The target is a bacterial PaaI family thioesterase.

Target sequence: MAIASVSGIERTGLKILELRDRYAKALMPLEGNTNHVGIMYAGSLFTLGEFAGGAIHLVSMDFSKFFPIVKEVRIRFRRPATTDVTMEVTMSEQEAIRLQAEAEKIGKADYELSLQLKDENGESVAEVAGVWQIRKIPEGMEPPNEIAGRNRRSRGLHLV

Starting minibinder sequence: MTEEETLEKAEEIIARARAARGDPEKFGEILVELQALLEQIRAKGKPASEVAEKIVIYVLNKFY

Predicted starting complex, target first:
Amino acid sequence: MAIASVSGIERTGLKILELRDRYAKALMPLEGNTNHVGIMYAGSLFTLGEFAGGAIHLVSMDFSKFFPIVKEVRIRFRRPATTDVTMEVTMSEQEAIRLQAEAEKIGKADYELSLQLKDENGESVAEVAGVWQIRKIPEGMEPPNEIAGRNRRSRGLHLV
Amino acid sequence: MTEEETLEKAEEIIARARAARGDPEKFGEILVELQALLEQIRAKGKPASEVAEKIVIYVLNKFY
Repeated sequence: MAIASVSGIERTGLKILELRDRYAKALMPLEGNTNHVGIMYAGSLFTLGEFAGGAIHLVSMDFSKFFPIVKEVRIRFRRPATTDVTMEVTMSEQEAIRLQAEAEKIGKADYELSLQLKDENGESVAEVAGVWQIRKIPEGMEPPNEIAGRNRRSRGLHLV
Repeated sequence: MTEEETLEKAEEIIARARAARGDPEKFGEILVELQALLEQIRAKGKPASEVAEKIVIYVLNKFY
């Protein structure tokens, strides 16, 4: 596995089940994400919940002009996750237009998401609520040095 | 385009992005290409499995 292409999301085996305009559905597999008693790791559930903000941006907004960052995410665990877990997220067209117009005008726009993480029986195993933000991609922005910066990517570096 | 052809295209676009590291104009062009490809995938609805995962993971890794 090439380190330059590795992300925490890839290591979990997270799968995208469906993408439509302003809708995304993803799955965190139980296999590879359990503790010794077969319960999904809390970090894997958090990863699935956090993924929603990036995923909905990519299918709702122009990601050649705007990029997302996370401002805060809260997860509340409701019951042990003992199956694959899914998340679904949507955004209205009106909200997507509003966010992009605001970010174009003042450089950034916040969006809130609230969603349930569900097991294969449709039962909620966790609740996720968070605030994400889109920002205009600055003219002349360079990508991070993927090889040189991979150890320090999480040290507060948030790409514009 | 078949799913295999779409995957090959996504991988080619991403390889060009990696080869052009440090060039912000080419990075912007890559994002436009990836967005167009992702729009084709989401117009089909399901299944957008491996290709969508590559595009989404690549783009999010650039911004996170």

Every structure here is computed, and every statement about binding is inferred from those structures rather than measured.

The first design carries L38F and R42I, both in the binder's second helix, and is predicted to bind much more tightly than the start. L38 only grazes target L19, L58 and F63, whereas phenylalanine rests against them and reaches V59 too. Isoleucine at position 42 gives up the arginine's salt bridge to target D21 but stays against L19, R20 and V59. Fuller hydrophobic coverage of this patch probably outweighs the lost charge pair, although neither mutation can be credited alone. This design becomes the current lead.

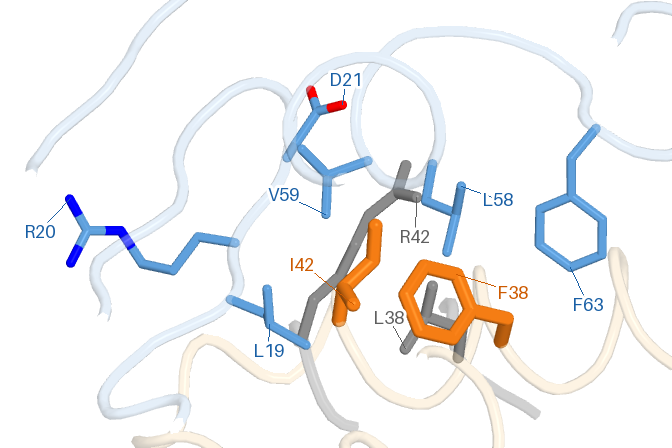
Binder mutations L38F and R42I, with old side chains in gray, new ones in orange, and target L19, R20, D21, L58, V59 and F63 in blue. Only one of the repeated predictions is pictured each time, with dashes for its possible hydrogen bonds; only those that persist from model to model count as bonds in the text.

With N61D and K62R in the third helix, predicted binding is about the same, and the current lead stays. Aspartate at position 61 keeps the asparagine's contact with target V6 and its backbone hydrogen bond to N145. Arginine at position 62 loses the lysine's contacts with target P143 and N145 but preserves the salt bridge to E146. Similar shape at one position and the same charge at the other may explain the tolerance.

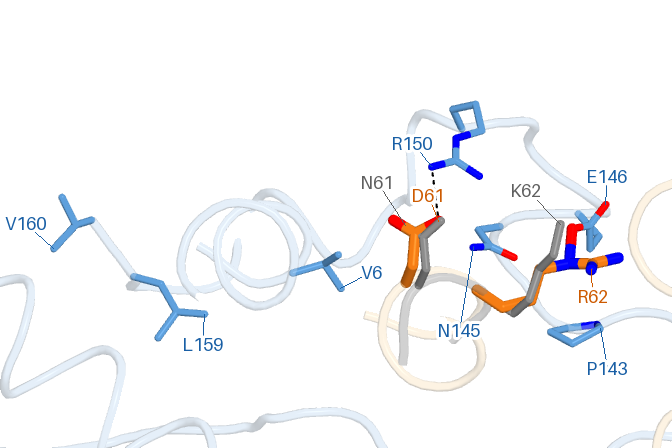
Binder mutations N61D and K62R near target V6, P143, N145 and E146.

A design pairing A20Y in the first helix with P24Y in the second is predicted to bind more weakly and is set aside. A20 lightly touches target E142, but its replacement finds no lasting partner. Y24 lies on target M141 and E142, where proline lay on G140 and M141, and the backbone hydrogen bond from binder G22 to target E142 disappears. One or both rings may disturb the close approach to this target loop.

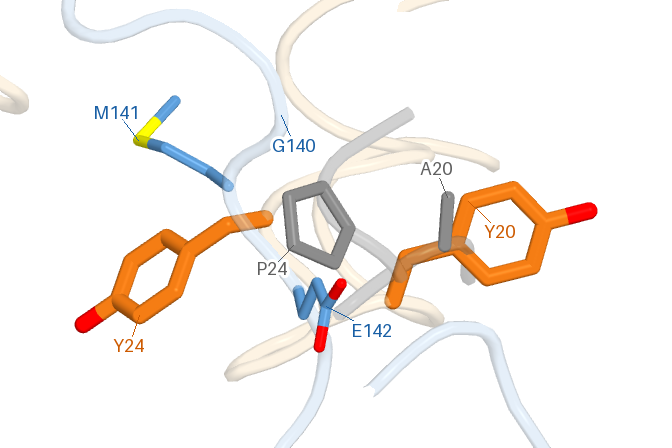
Binder mutations A20Y and P24Y beside target G140, M141 and E142.

Q35Y, G45Q and N61Y together give a design predicted to bind much more weakly. In the current lead, Q35 on the second helix lies against target D62 and F63 and hydrogen-bonds to the latter's backbone. Binder N61 meets target V6 and N145, while the binder's loop residue G45 has no consistent contact. The variant cannot be placed reliably on the target, so its contacts offer no explanation, and none of the mutations is kept.

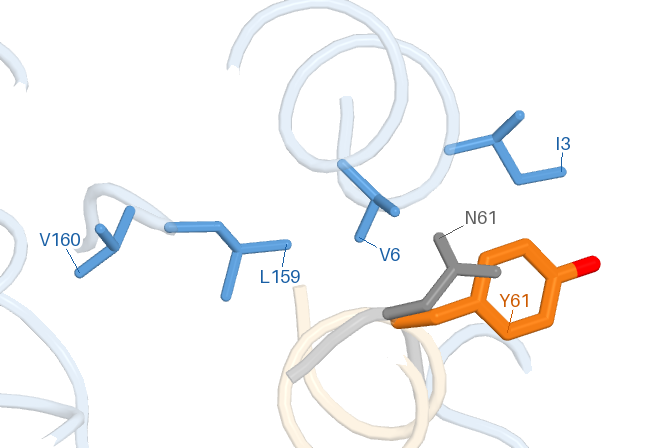
Binder mutation N61Y with target I3, V6, L159 and V160.

Much weaker binding is also predicted for P24S with L34V, both in the second helix. Serine exchanges the proline's packing against target G140 and M141 for a hydrogen bond to the G140 backbone. Valine still touches target F63, but it is shorter than leucine and generally less suited to a helix. Lost nonpolar surface or a less stable helix could be responsible, and the current lead stands.

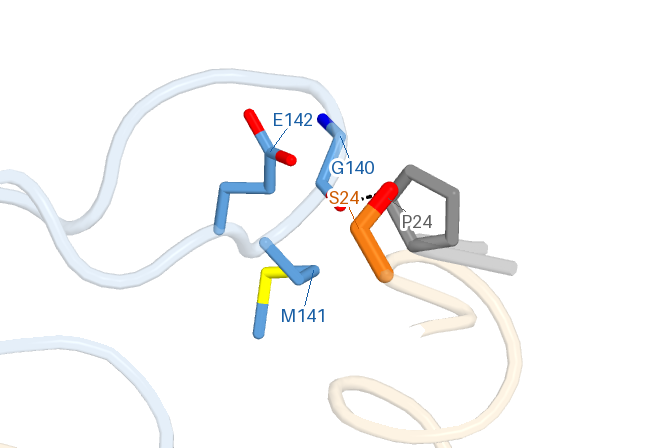
Binder mutation P24S beside target G140, M141 and E142.

The design with Q35M and K62S is predicted to bind much more weakly and is dropped. No dependable arrangement of the complex emerges, so only the old contacts can be considered. Methionine cannot replace the glutamine amide in its hydrogen bond to the backbone of target F63, and serine lacks the charge that pairs binder K62 with target E146. Either loss could matter.

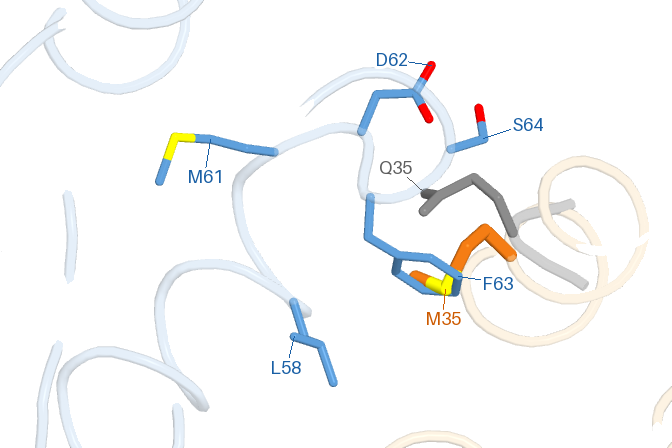
Binder mutation Q35M, laid onto the earlier design's pose, with target L58, M61, D62, F63 and S64.

When K46G and A52G are introduced, the binder is predicted to bind more tightly. Position 46 lies in the loop before the third helix and position 52 within that helix, and both merely skim the target around L19, before and after. The new packing appears nearby, as binder A48 and V56 settle against target L19. Removing side chains or freeing the backbone may let this segment sit closer to the target strand. Both glycines join the current lead.

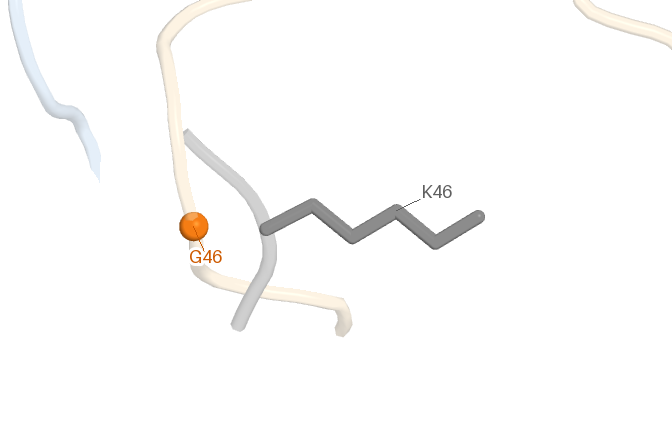
Binder mutation K46G, with no target residue close enough to be drawn.

L34F in the second helix and F63W in the third make the predicted binding much weaker, and neither is retained. Position 34 still contacts target F63. Tryptophan at binder position 63 keeps target F67, P68 and P143, adds I137 and leaves target F63. These modest shifts do not explain so large a decline, though the bigger side chains may crowd the interface or the binder's own core.

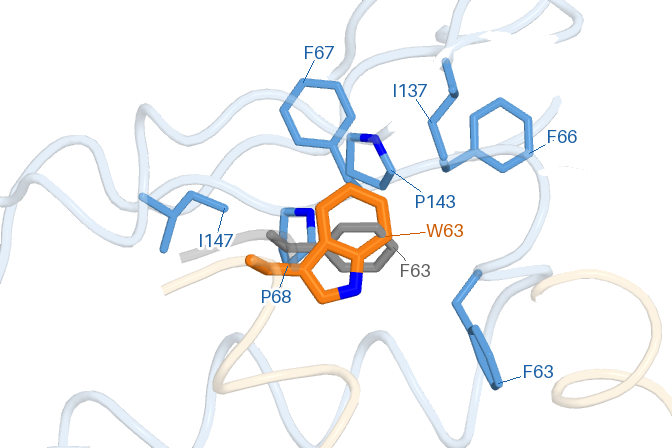
Binder mutation F63W among target F63, F67, P68, I137 and P143.

Combining F27Y with A48Y yields a design predicted to bind more weakly, so the current lead is unchanged. On the second helix, Y27 meets target E142 and P143 just as phenylalanine does. In the binder's loop, A48 fits along target I16, L17, E18 and L19, with a backbone-to-backbone hydrogen bond to L17. Tyrosine keeps that bond but loses target E18 and L19, and binder E53 loses its hydrogen bond to target I16. The pattern suggests that a bulky residue props the loop away from the strand.

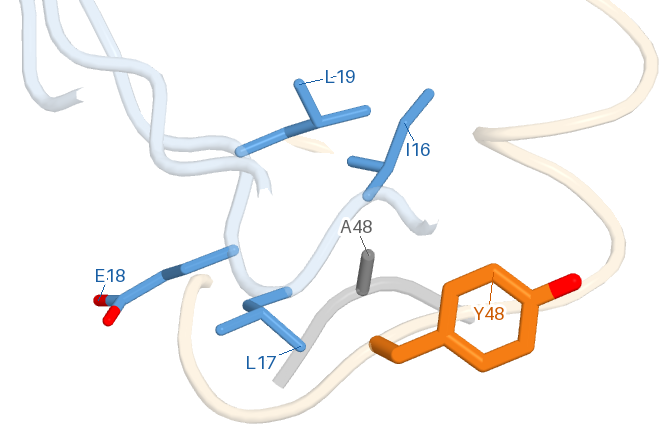
Binder mutation A48Y along target I16, L17, E18 and L19.

The next design, R18I with L60Q, is predicted to bind much more weakly and is not kept. R18 in the first helix has no persistent target contact, whereas L60 in the third sits on target F51, G54 and L58. The variant's placement is too uncertain to read new contacts from. Burying a polar amide on that nonpolar helix face is a plausible cost, although an effect of R18I cannot be excluded.

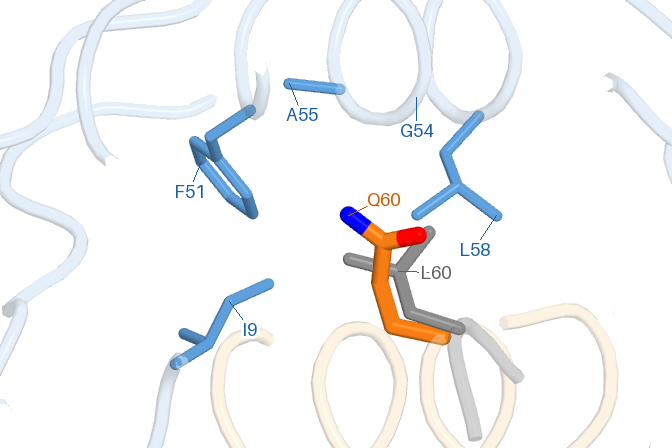
Binder mutation L60Q with target I9, F51, G54, A55 and L58.

On its own, I42A leaves the binder predicted to bind much more weakly. Isoleucine spans target L19, R20 and V59, while alanine only brushes R20 and D21. Because nothing else is mutated, the decline belongs to this position, which appears to need enough hydrocarbon to reach across the patch. The current lead keeps I42.

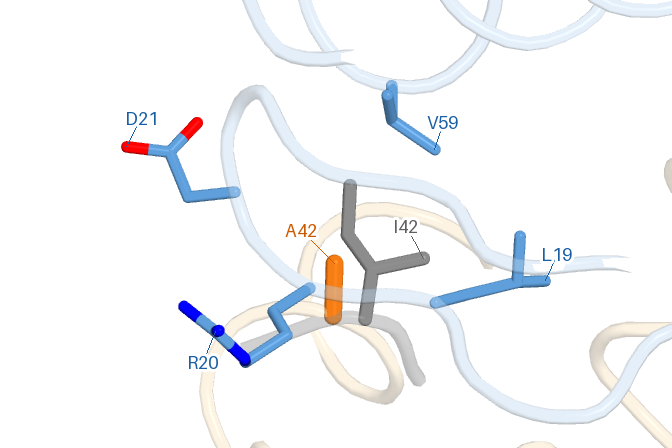
Binder mutation I42A facing target L19, R20, D21 and V59.

I57F, a single mutation in the third helix, gives a design predicted to bind more tightly. Isoleucine scarcely reaches target V6, but phenylalanine lies against I9, L14, I16 and F51. The ring seems to fill a hydrophobic site that the smaller residue leaves unused, more than offsetting a lost contact between binder F63 and target P68. This design becomes the current lead.

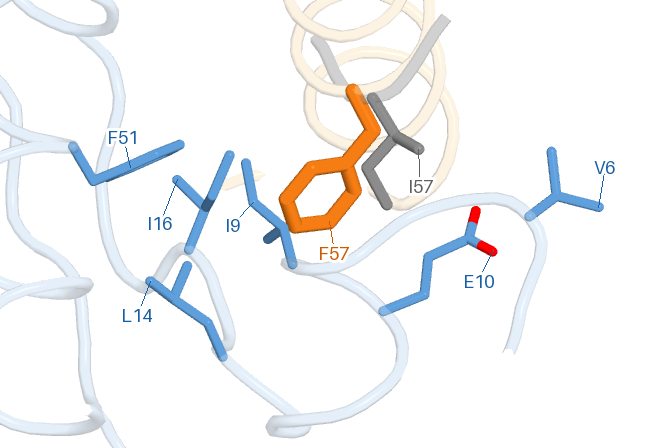
Binder mutation I57F among target V6, I9, L14, I16 and F51.

With A48L and V56F, the binder is predicted to bind much more weakly, and both are discarded. Leucine loses the alanine's backbone hydrogen bond to target L17 and its packing against L17 and E18. F56, in the third helix, retains the valine's contacts with target I16, L19, F51 and L58 and adds A55, yet binder E53 comes away from target I16 and binder I42 from target L19. As in the design containing A48Y, extra bulk seems to lift the binder off the strand, though either mutation could contribute.

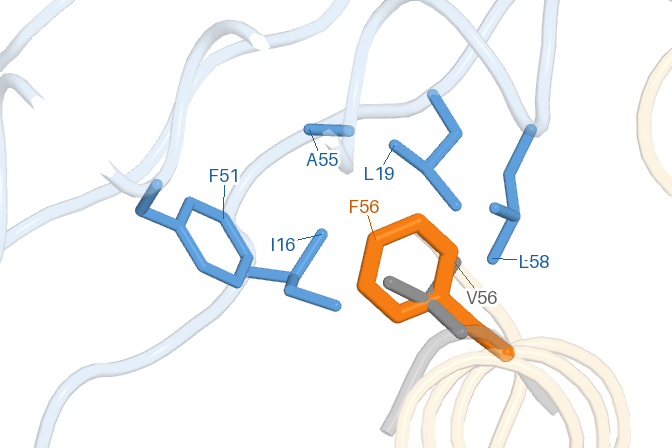
Binder mutation V56F among target I16, L19, F51, A55 and L58.

R21V and D23W alter the loop between the binder's first two helices, and the result is predicted to bind more weakly. Neither original residue holds a stable contact with the target, nor does the valine, and tryptophan only grazes target E142. The contacts do not account for the outcome. The current lead stays as it is.

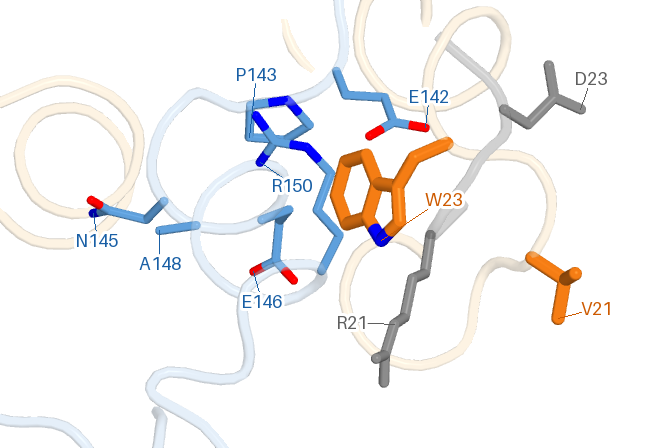
Binder mutations R21V and D23W near target E142, P143, N145 and E146.

A design with R21E and F63L is predicted to bind about as tightly as the current lead, which it does not replace. E21 makes only a glancing contact with target E142. Leucine at binder position 63 keeps target F67 and trades I137 for target F63 and P143. A somewhat smaller hydrophobic side chain apparently can serve here without an aromatic ring.

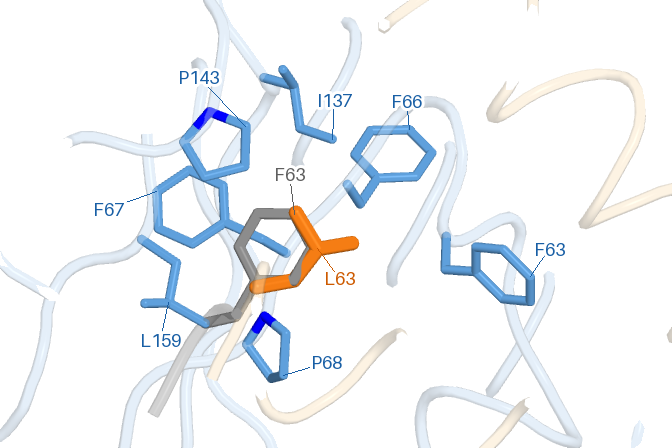
Binder mutation F63L among target F63, F67, I137 and P143.

Pairing R21E with F38W likewise leaves predicted binding essentially unchanged. E21 again skims target E142. Tryptophan keeps the phenylalanine's contacts with target L19, L58 and F63 and gains a hydrogen bond to the L58 backbone, but loses V59. Binder I42 and F57 also give up some packing, while I42 gains a backbone hydrogen bond with target D21. Gains and losses may cancel, and the current lead is retained.

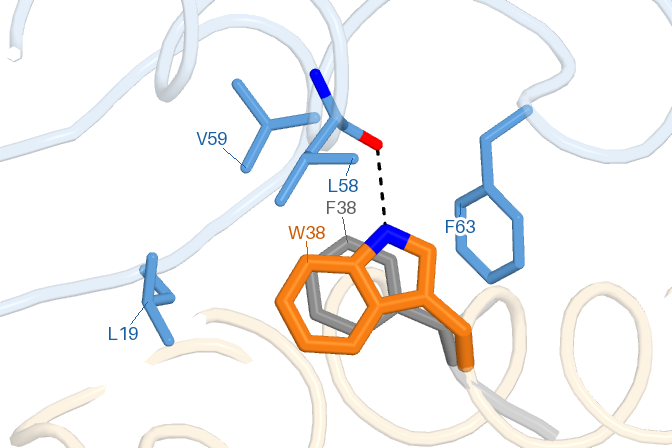
Binder mutation F38W against target L19, L58, V59 and F63.

E53Q, in the third helix, makes no appreciable difference to predicted binding and is not carried forward. Glutamine, like glutamate, rests on target I16 and hydrogen-bonds to its backbone. The negative charge therefore seems dispensable when the side chain's length and ability to form that bond are preserved.

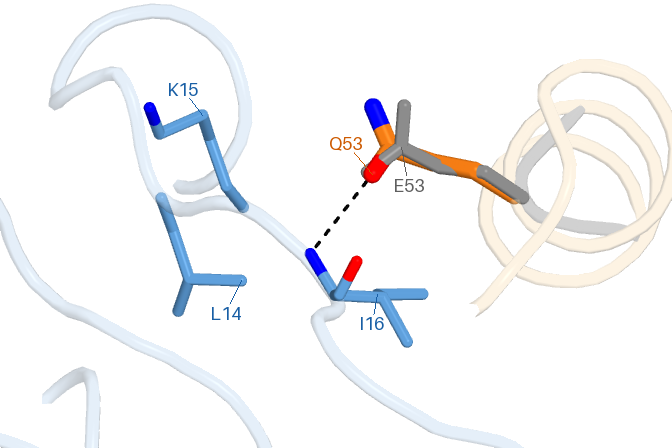
Binder mutation E53Q beside target L14, K15 and I16.

The design combining R21E, Q35N and E39K is predicted to bind more tightly and becomes the current lead. Asparagine preserves the glutamine's packing and its hydrogen bond to the backbone of target F63, and adds a hydrogen bond to D62. One turn along the second helix, E39 has no regular partner, whereas lysine can donate hydrogen bonds to backbone carbonyls and does so at target L58 and M61. E21 only brushes target E142 and was present in two designs with unchanged predictions, so the other mutations are the likelier contributors, although none is tested alone.

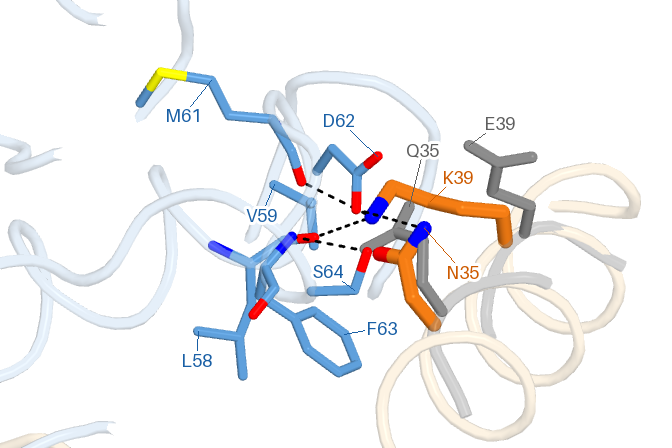
Binder mutations Q35N and E39K beside target L58, M61, D62 and F63.

This design is the best of the series and is predicted to bind much more tightly than the start, with a confidently modelled interface. It carries R21E, Q35N, L38F, E39K, R42I, K46G, A52G and I57F.

Final sequence: MTEEETLEKAEEIIARARAAEGDPEKFGEILVELNALFKQIIAKGGPASEVGEKIVFYVLNKFY

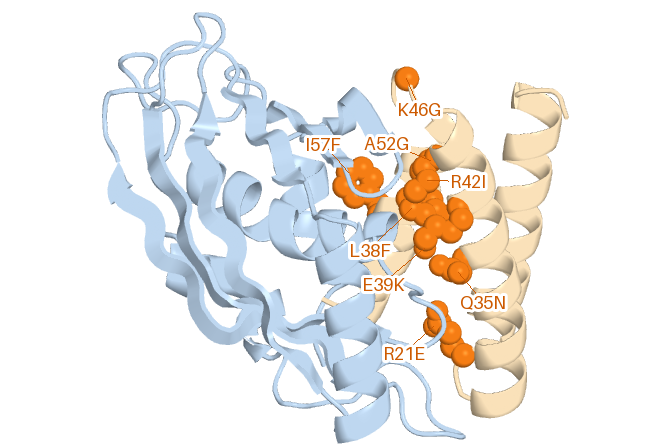
The whole final complex, with the target in pale blue, the binder in pale orange, and side chains that differ from the start as orange spheres.

Against this target, the predictions favor a broad hydrophobic face built from the binder's second and third helices. An aromatic residue at position 38 and a substantial aliphatic one at 42 cover the patch around target L19, L58 and V59. Phenylalanine at 57 reaches target L14 and I16, binder V56 and L60 cover target F51 and L58, and either phenylalanine or leucine at 63 suits the site by target F67.

Around that face, they favor polar side chains that reach the target's backbone: an amide at binder position 35, with asparagine there accompanied by lysine at 39 in the best design, and glutamate or glutamine at 53. Small residues at 46, 48 and 52 appear to let the binder lie close to the target strand from I16 to L19.

The clearest thing to avoid is shortening binder position 42 to alanine. Designs with several mutations also argue, less directly, against added bulk at 48 or 56, a polar residue at 60, loss of the amide at 35, tryptophan at 63, and the replacements tried for P24 and L34. In these predictions, a larger side chain tends to help where the old one falls just short of a hydrophobic surface, and seldom where the fit is already close.